User: The target is a bacterial DUF4032 domain-containing protein.

Target sequence: MDQNNFRELLQDKRVIEEINKHLWIESQKAGYSIGIEQATEEWLRLYAVGWMKYNMPEKYKQLTKKKPKRKSSSKK

Starting nanobody, numbered sequentially along the chain: QLQLVESGGGLVQAGGSLRLSCTASGSGYDMGWFRQGPGKEREFVAVILRSDGITYYVDSVKGRFTISRDNAKNTLYLQMNSLKSEDTAVYYCAALNSSPKNALYWGKGTRVTVSS

Folding the sequences together gives this model.
């Protein structure tokens, strides 16, 4: 995942709501607070791409086209 | 050790309203409500953040339930309107602090029964 795309996602109030719900639900299962840092990391890893596909389709398309590296220049 | 004491549960007819209260022995926590219905797992209901008072709800209660707090009384509220039989559950007050310790505290619960 591109870190810049995650930064913009984490500024969306709908995403922040989902992360806070995740924090409470997973902390309830664990029996202690897992903390917002862990809840954020988990939510991004497990759910962010799926959520963007339906709620941020322009960002999703940008994310799926962008590659972090190039092996070689193509003759295209 | 944070103490949480719920009250306000009872029997109410469908379509009715009920207000739950939770008194905390201290401050400095995000606070929320969970519930556990008959034969179901405990589920998240609502939370209110200590820093900015922002609230979040499970979708099934949005527009019907309102979480609030009175910081002067260390008391959390859940106003429940337009109650349905599926809202029948034991409601638990919870308090969460992620720093410096990852603490999570629970009340004993208060029973809400919604009859048709």
């Amino acid at each position: 995942m591109d870190q810049n795309n995650f930064r913009e996602l984490l500024q969306d109030k709908r995403v922040i709501e989902e992360i806070n719900k995740h924090l409470w639900i997973e902390s309830q299962k664990a029996g202690y607070s897992i903390g917002i840092e862990q809840a954020t990391e988990e939510w991004l890893r497990l759910y962010a791409v799926g959520w963007m596909k339906y709620n941020m389709p322009e960002k999703y398309k940008q994310l799926t086209k962008k590659k972090p590296k190039r092996k070689s220049s193509s003759k295209k | 050790q944070l103490q949480l004491v719920e009250s306000g549960g009872g029997l109410v007819q469908a379509g009715g309203s009920l207000r739950l209260s939770c008194t905390a022995s201290g401050s400095g926590y995000d606070m929320g409500w969970f519930r556990q219905g008959p034969g179901k797992e405990r589920e998240f209901v609502a939370v209110i953040l200590r820093s900015d008072g922002i609230t979040y709800y499970v979708d099934s209660v949005k527009g019907r339930f309102t979480i609030s707090r009175d910081n002067a009384k260390n008391t959390l509220y859940l106003q429940m309107n337009s109650l349905k039989s599926e809202d029948t559950a034991v409601y638990y007050c919870a308090a969460l602090n992620s720093s410096p310790k990852n603490a999570l505290y629970w009340g004993k619960g208060t029973r809400v029964t919604v009859s048709s």

Model: Every structure and binding outcome here is computed rather than measured, with rankings based on how a model rates the interface.

User: What does Ala94→Gln do to the binder?

Model: Ala94 rests against the target's Trp24. The variant comes out behind the starting design in the prediction, and the model finds no reliable pose for it. A longer, polar side chain probably does not fit beside that large ring.

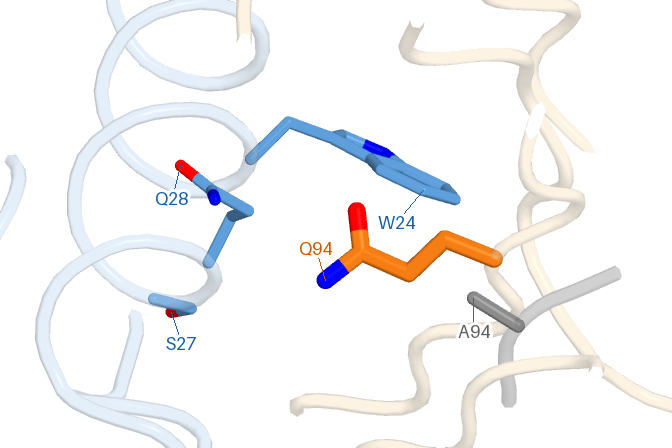
Ala94→Gln, with the old side chain gray, the new one orange, and target Trp24, Ser27 and Gln28 blue. Dashes in these pictures mark polar contacts in a single prediction; the text goes by what most predictions agree on, which may be fewer bonds.

User: What about Ala103→Lys?

Model: Ala103, in the binder's CDR3 loop, only grazes target Ser33. The ranking is essentially unchanged, so the start remains the running best. Lysine also just grazes Ser33, apparently adding little, while binder Leu96 loses contact with target Leu23.

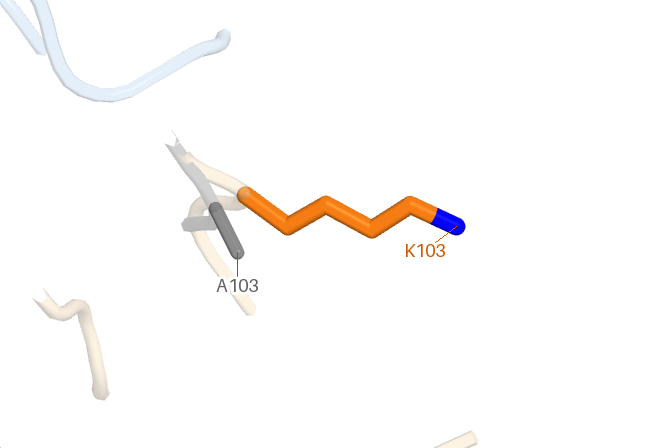
Ala103→Lys, with no target residue near enough to draw.

User: And Tyr56→Arg?

Model: Tyr56 lies against Glu17 and Asn20 on a target helix. This variant ranks lower and cannot be placed with confidence. Arginine could in principle pair with Glu17, but charge seems a poor substitute for the ring's packing.

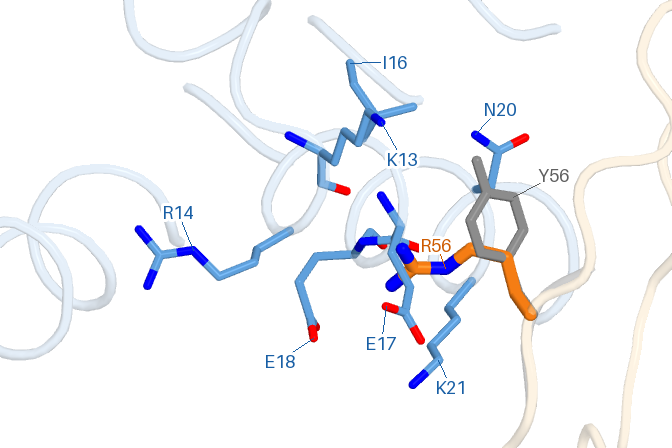
Tyr56→Arg overlaid on the earlier pose, near target Glu17, Asn20 and Lys21.

User: How does Tyr56→Phe compare?

Model: It replaces the same tyrosine over target Glu17 and Asn20, and it comes out about level with the start, which stays. Phenylalanine keeps both contacts, suggesting that the hydroxyl is dispensable. Elsewhere, binder Ser98 meets target Gly35, and binder Phe44 loses its packing against target Trp24 and Ile25.

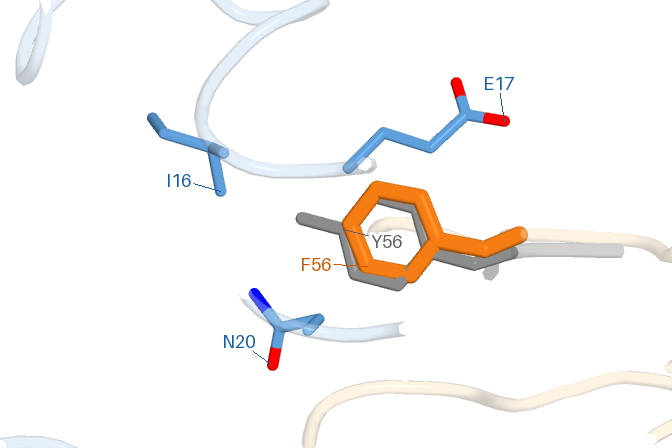
Tyr56→Phe beside target Ile16, Glu17 and Asn20.

User: What happens with Leu96→Phe?

Model: Leu96 nestles among the target's helical Leu23 and Trp24 and its loop residue Ser33. The prediction puts this variant behind, with no dependable pose. A broad, rigid ring may be the wrong shape for the space between helix and loop.

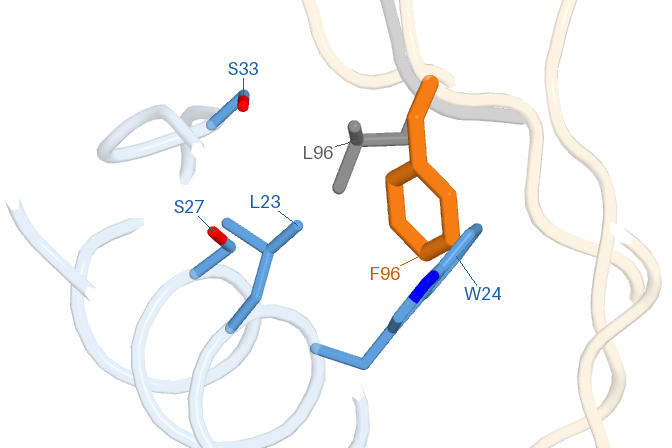
Leu96→Phe overlaid on the earlier pose, with target Leu23, Trp24, Ser27 and Ser33.

User: And Gly32→Ser?

Model: Binder Gly32 makes only glancing contact with target Trp24. Serine ranks lower, and its pose is too uncertain to read contacts from. Having no side chain, glycine may leave room that the tryptophan needs.

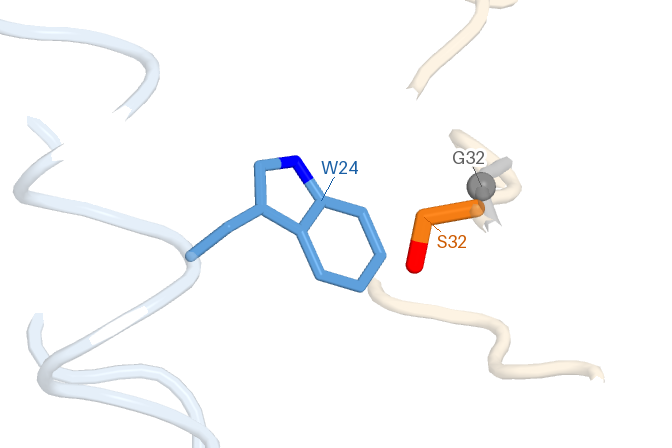
Gly32→Ser beside target Trp24.

User: How does Ala94→Tyr fare?

Model: This is again the alanine against target Trp24. The variant comes out behind, without a trustworthy pose. Since both a polar amide and an aromatic ring rank lower here, size is the likely problem.

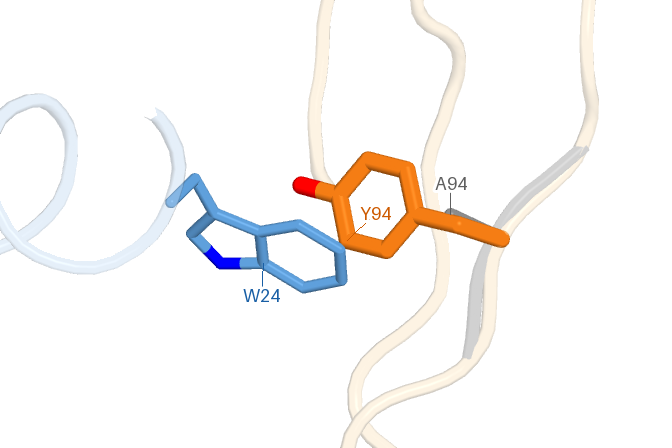
Ala94→Tyr overlaid on the earlier pose, with target Trp24.

User: What about Tyr56→Asn?

Model: The running best still has tyrosine against target Glu17 and Asn20. Asparagine ranks lower and leaves the pose unresolved. Of the replacements tried, only phenylalanine holds level, which points to a need for a flat aromatic surface against this stretch of helix.

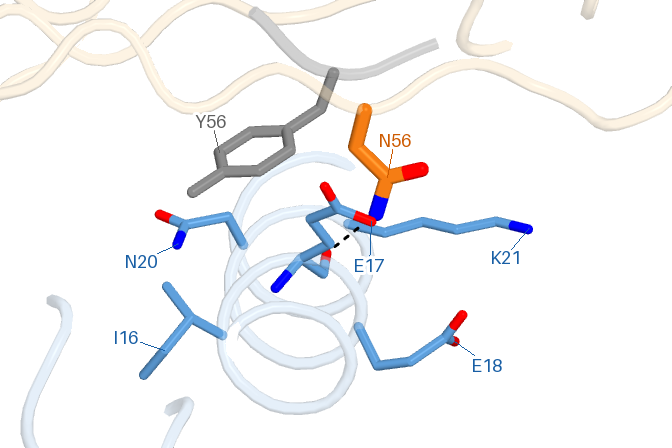
Tyr56→Asn near target Ile16, Glu17, Asn20 and Lys21.

User: What does Met31→Ala do?

Model: Binder Met31 just brushes target Trp24. With alanine the design falls behind in the prediction and has no reliable placement. So faint a contact hardly explains that, though methionine may support the binder's own loop structure.

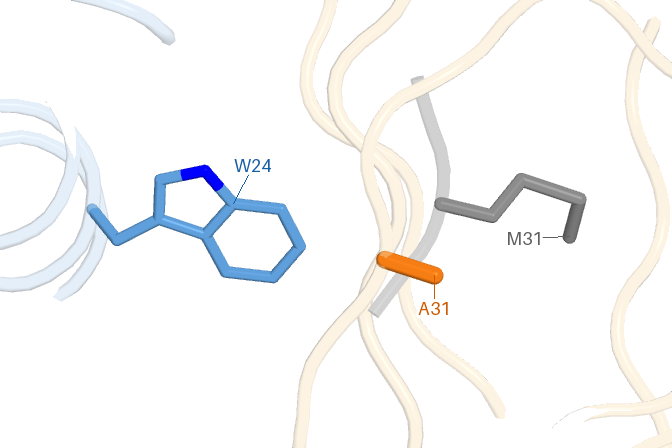
Met31→Ala beside target Trp24.

User: And Lys101→Gly?

Model: Lys101, in CDR3, has no consistent contact with the target. The variant comes out ahead in the prediction and becomes the running best. Gly101 forms a backbone-to-backbone hydrogen bond with target Ser33, binder Ser99 gains a backbone hydrogen bond to the same residue, and binder Pro100 settles against target Gly35. Binder Leu104 trades contact with target Tyr32 for Gln28. Glycine allows backbone angles that other residues resist, which probably lets the two loops fit more closely.

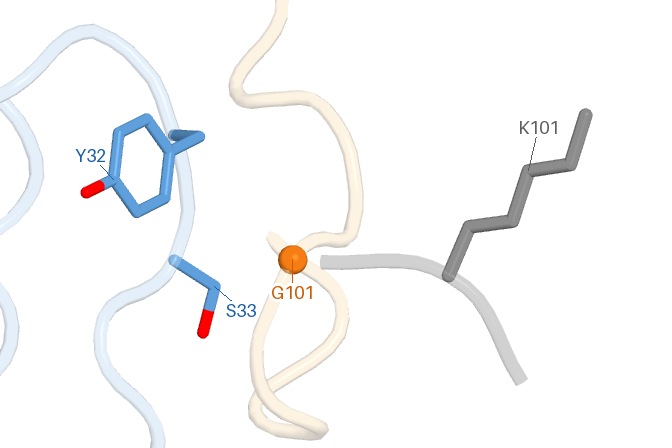
Lys101→Gly, with the old binder overlaid on the new pose beside target Tyr32 and Ser33.

User: With Gly101 carried forward, what does Leu104→Met do?

Model: Leu104 now leans on target Gln28. Methionine ranks higher, so it joins Gly101 in the running best. It touches target Trp24, Ser27, Gln28 and Tyr32, spanning helix and loop. An unbranched, flexible side chain may follow this surface more easily than leucine does.

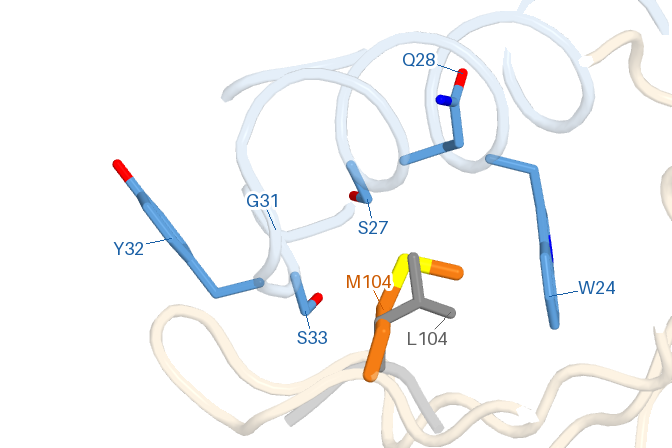
Leu104→Met among target Trp24, Ser27, Gln28 and Tyr32.

User: And Met104→Ser?

Model: Met104 covers target Trp24, Ser27, Gln28 and Tyr32. The two designs rank about the same, and methionine stays. Serine contacts target Gln28 and Gly31 and hydrogen-bonds to both, including a backbone-to-backbone bond with Gly31. Packing shifts elsewhere, and target Lys21 loses its backbone hydrogen bond from binder Tyr57 and its salt bridge with binder Asp59. Hydrogen bonds seem able to stand in for methionine's packing, so hydrophobic bulk is not the only option here.

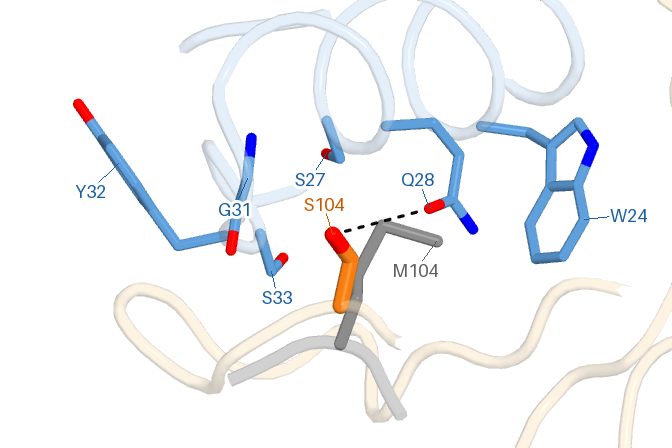
Met104→Ser among target Trp24, Ser27, Gln28, Gly31 and Tyr32.

User: How does Pro100→Leu fare?

Model: Pro100 sits against target Gly35. The prediction is roughly a tie, and proline is kept. Leucine touches target Ile34 instead, while binder Leu96 loses target Leu23 and binder Asn97 loses its backbone hydrogen bond to target Ser33. One loop contact seems about as good as the other.

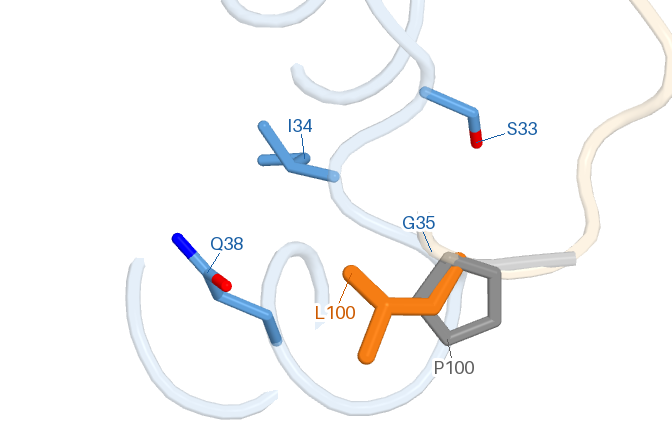
Pro100→Leu near target Ser33, Ile34, Gly35 and Gln38.

User: What about Leu49→Ser?

Model: Leu49 only skims target Asn20. This variant ranks far lower than the running best. Serine makes no lasting target contact. Binder Tyr57 and Asp59 lose their bonds to target Lys21, which binder Tyr56 now touches. The same changes accompany Met104→Ser at no clear cost, so the contacts do not explain the drop. Leucine may help hold the binder's own surface in shape.

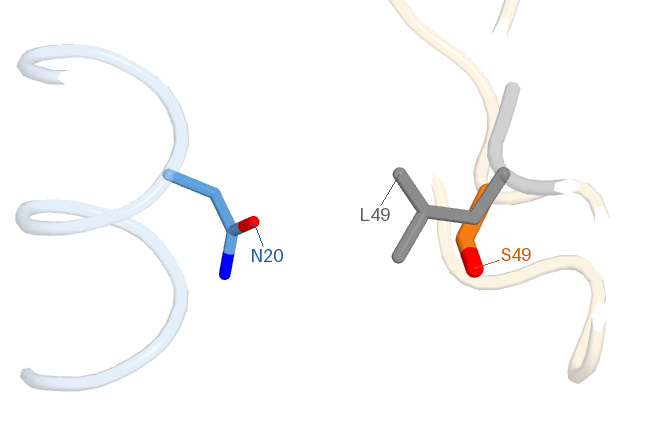
Leu49→Ser beside target Asn20.

User: What does Ala103→Lys do alongside Gly101 and Met104?

Model: In this background Ala103 has no stable contact with the target. Lysine comes out ahead and is carried into the running best. It only brushes target Gly31 and Tyr32, but the neighboring Met104 gains a backbone-to-backbone hydrogen bond with Gly31. Binder Leu96 loses target Leu23, and binder Asn97 loses its bond to target Ser33. With no salt bridge from the lysine, the benefit may come from how the loop sits. The same mutation is neutral in the starting design, so its value appears to depend on the residues around it.

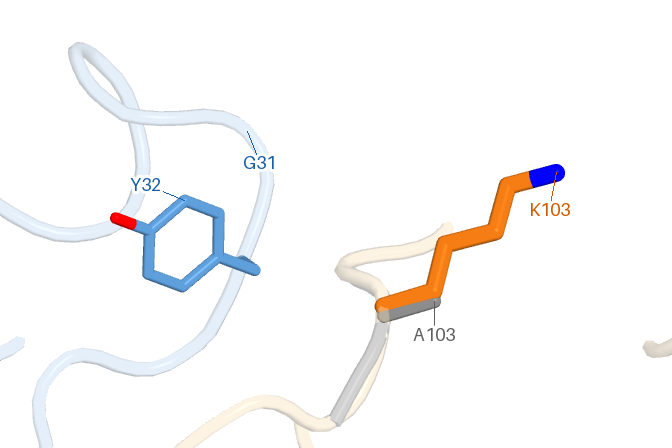
Ala103→Lys near target Gly31 and Tyr32.

User: And Ala95→Tyr?

Model: Ala95 has a marginal contact with target Trp24. The variant ranks lower, and alanine stays. Tyrosine finds no consistent partner on the target, so the contacts say little about why. Its bulk may disturb the base of CDR3.

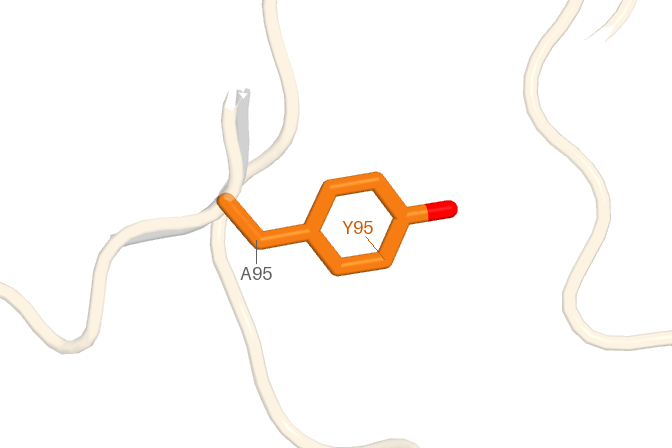
Ala95→Tyr, with no target residue near enough to draw.

User: Which design is best overall?

Model: The one combining Lys101→Gly, Leu104→Met and Ala103→Lys. It comes out far ahead of the start in the prediction, with moderate confidence in its modelled interface.

Final sequence: QLQLVESGGGLVQAGGSLRLSCTASGSGYDMGWFRQGPGKEREFVAVILRSDGITYYVDSVKGRFTISRDNAKNTLYLQMNSLKSEDTAVYYCAALNSSPGNKMYWGKGTRVTVSS

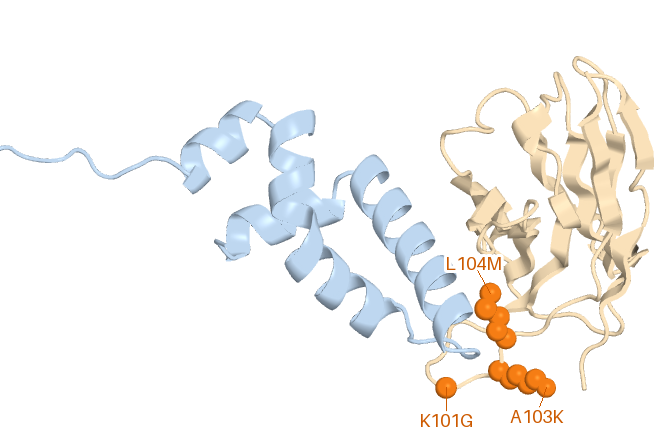
The whole final complex, with the target pale blue, the binder pale orange and side chains that differ from the start as orange spheres.

User: What does this target want from a binder?

Model: The predictions favor a close, largely hydrophobic fit around target Trp24, supplied in the final design by binder Phe34, Phe44, Val47, Leu96 and Met104, with Asp30 alongside. Binder Phe34, Arg42, Met104 and Trp106 cover target Gln28. Further along the helix, they favor an aromatic ring, tyrosine or phenylalanine, at binder position 56 over target Glu17 and Asn20. Modelled salt bridges join binder Asp59 to target Lys21 and binder Lys62 to target Glu17, though no variant mutates either.

At the target's loop, they favor backbone hydrogen bonds to Gly31 and Ser33. In the binder, that goes with glycine at 101, methionine or a hydrogen-bonding serine at 104, and lysine at 103 once Gly101 and Met104 are present. Position 100 accepts proline or leucine.

They disfavor enlarging the binder's small Gly32, Ala94 and Ala95 near target Trp24, putting phenylalanine at 96, or removing the ring at 56. They also disfavor trimming binder Met31 and especially Leu49, even though both scarcely touch the target.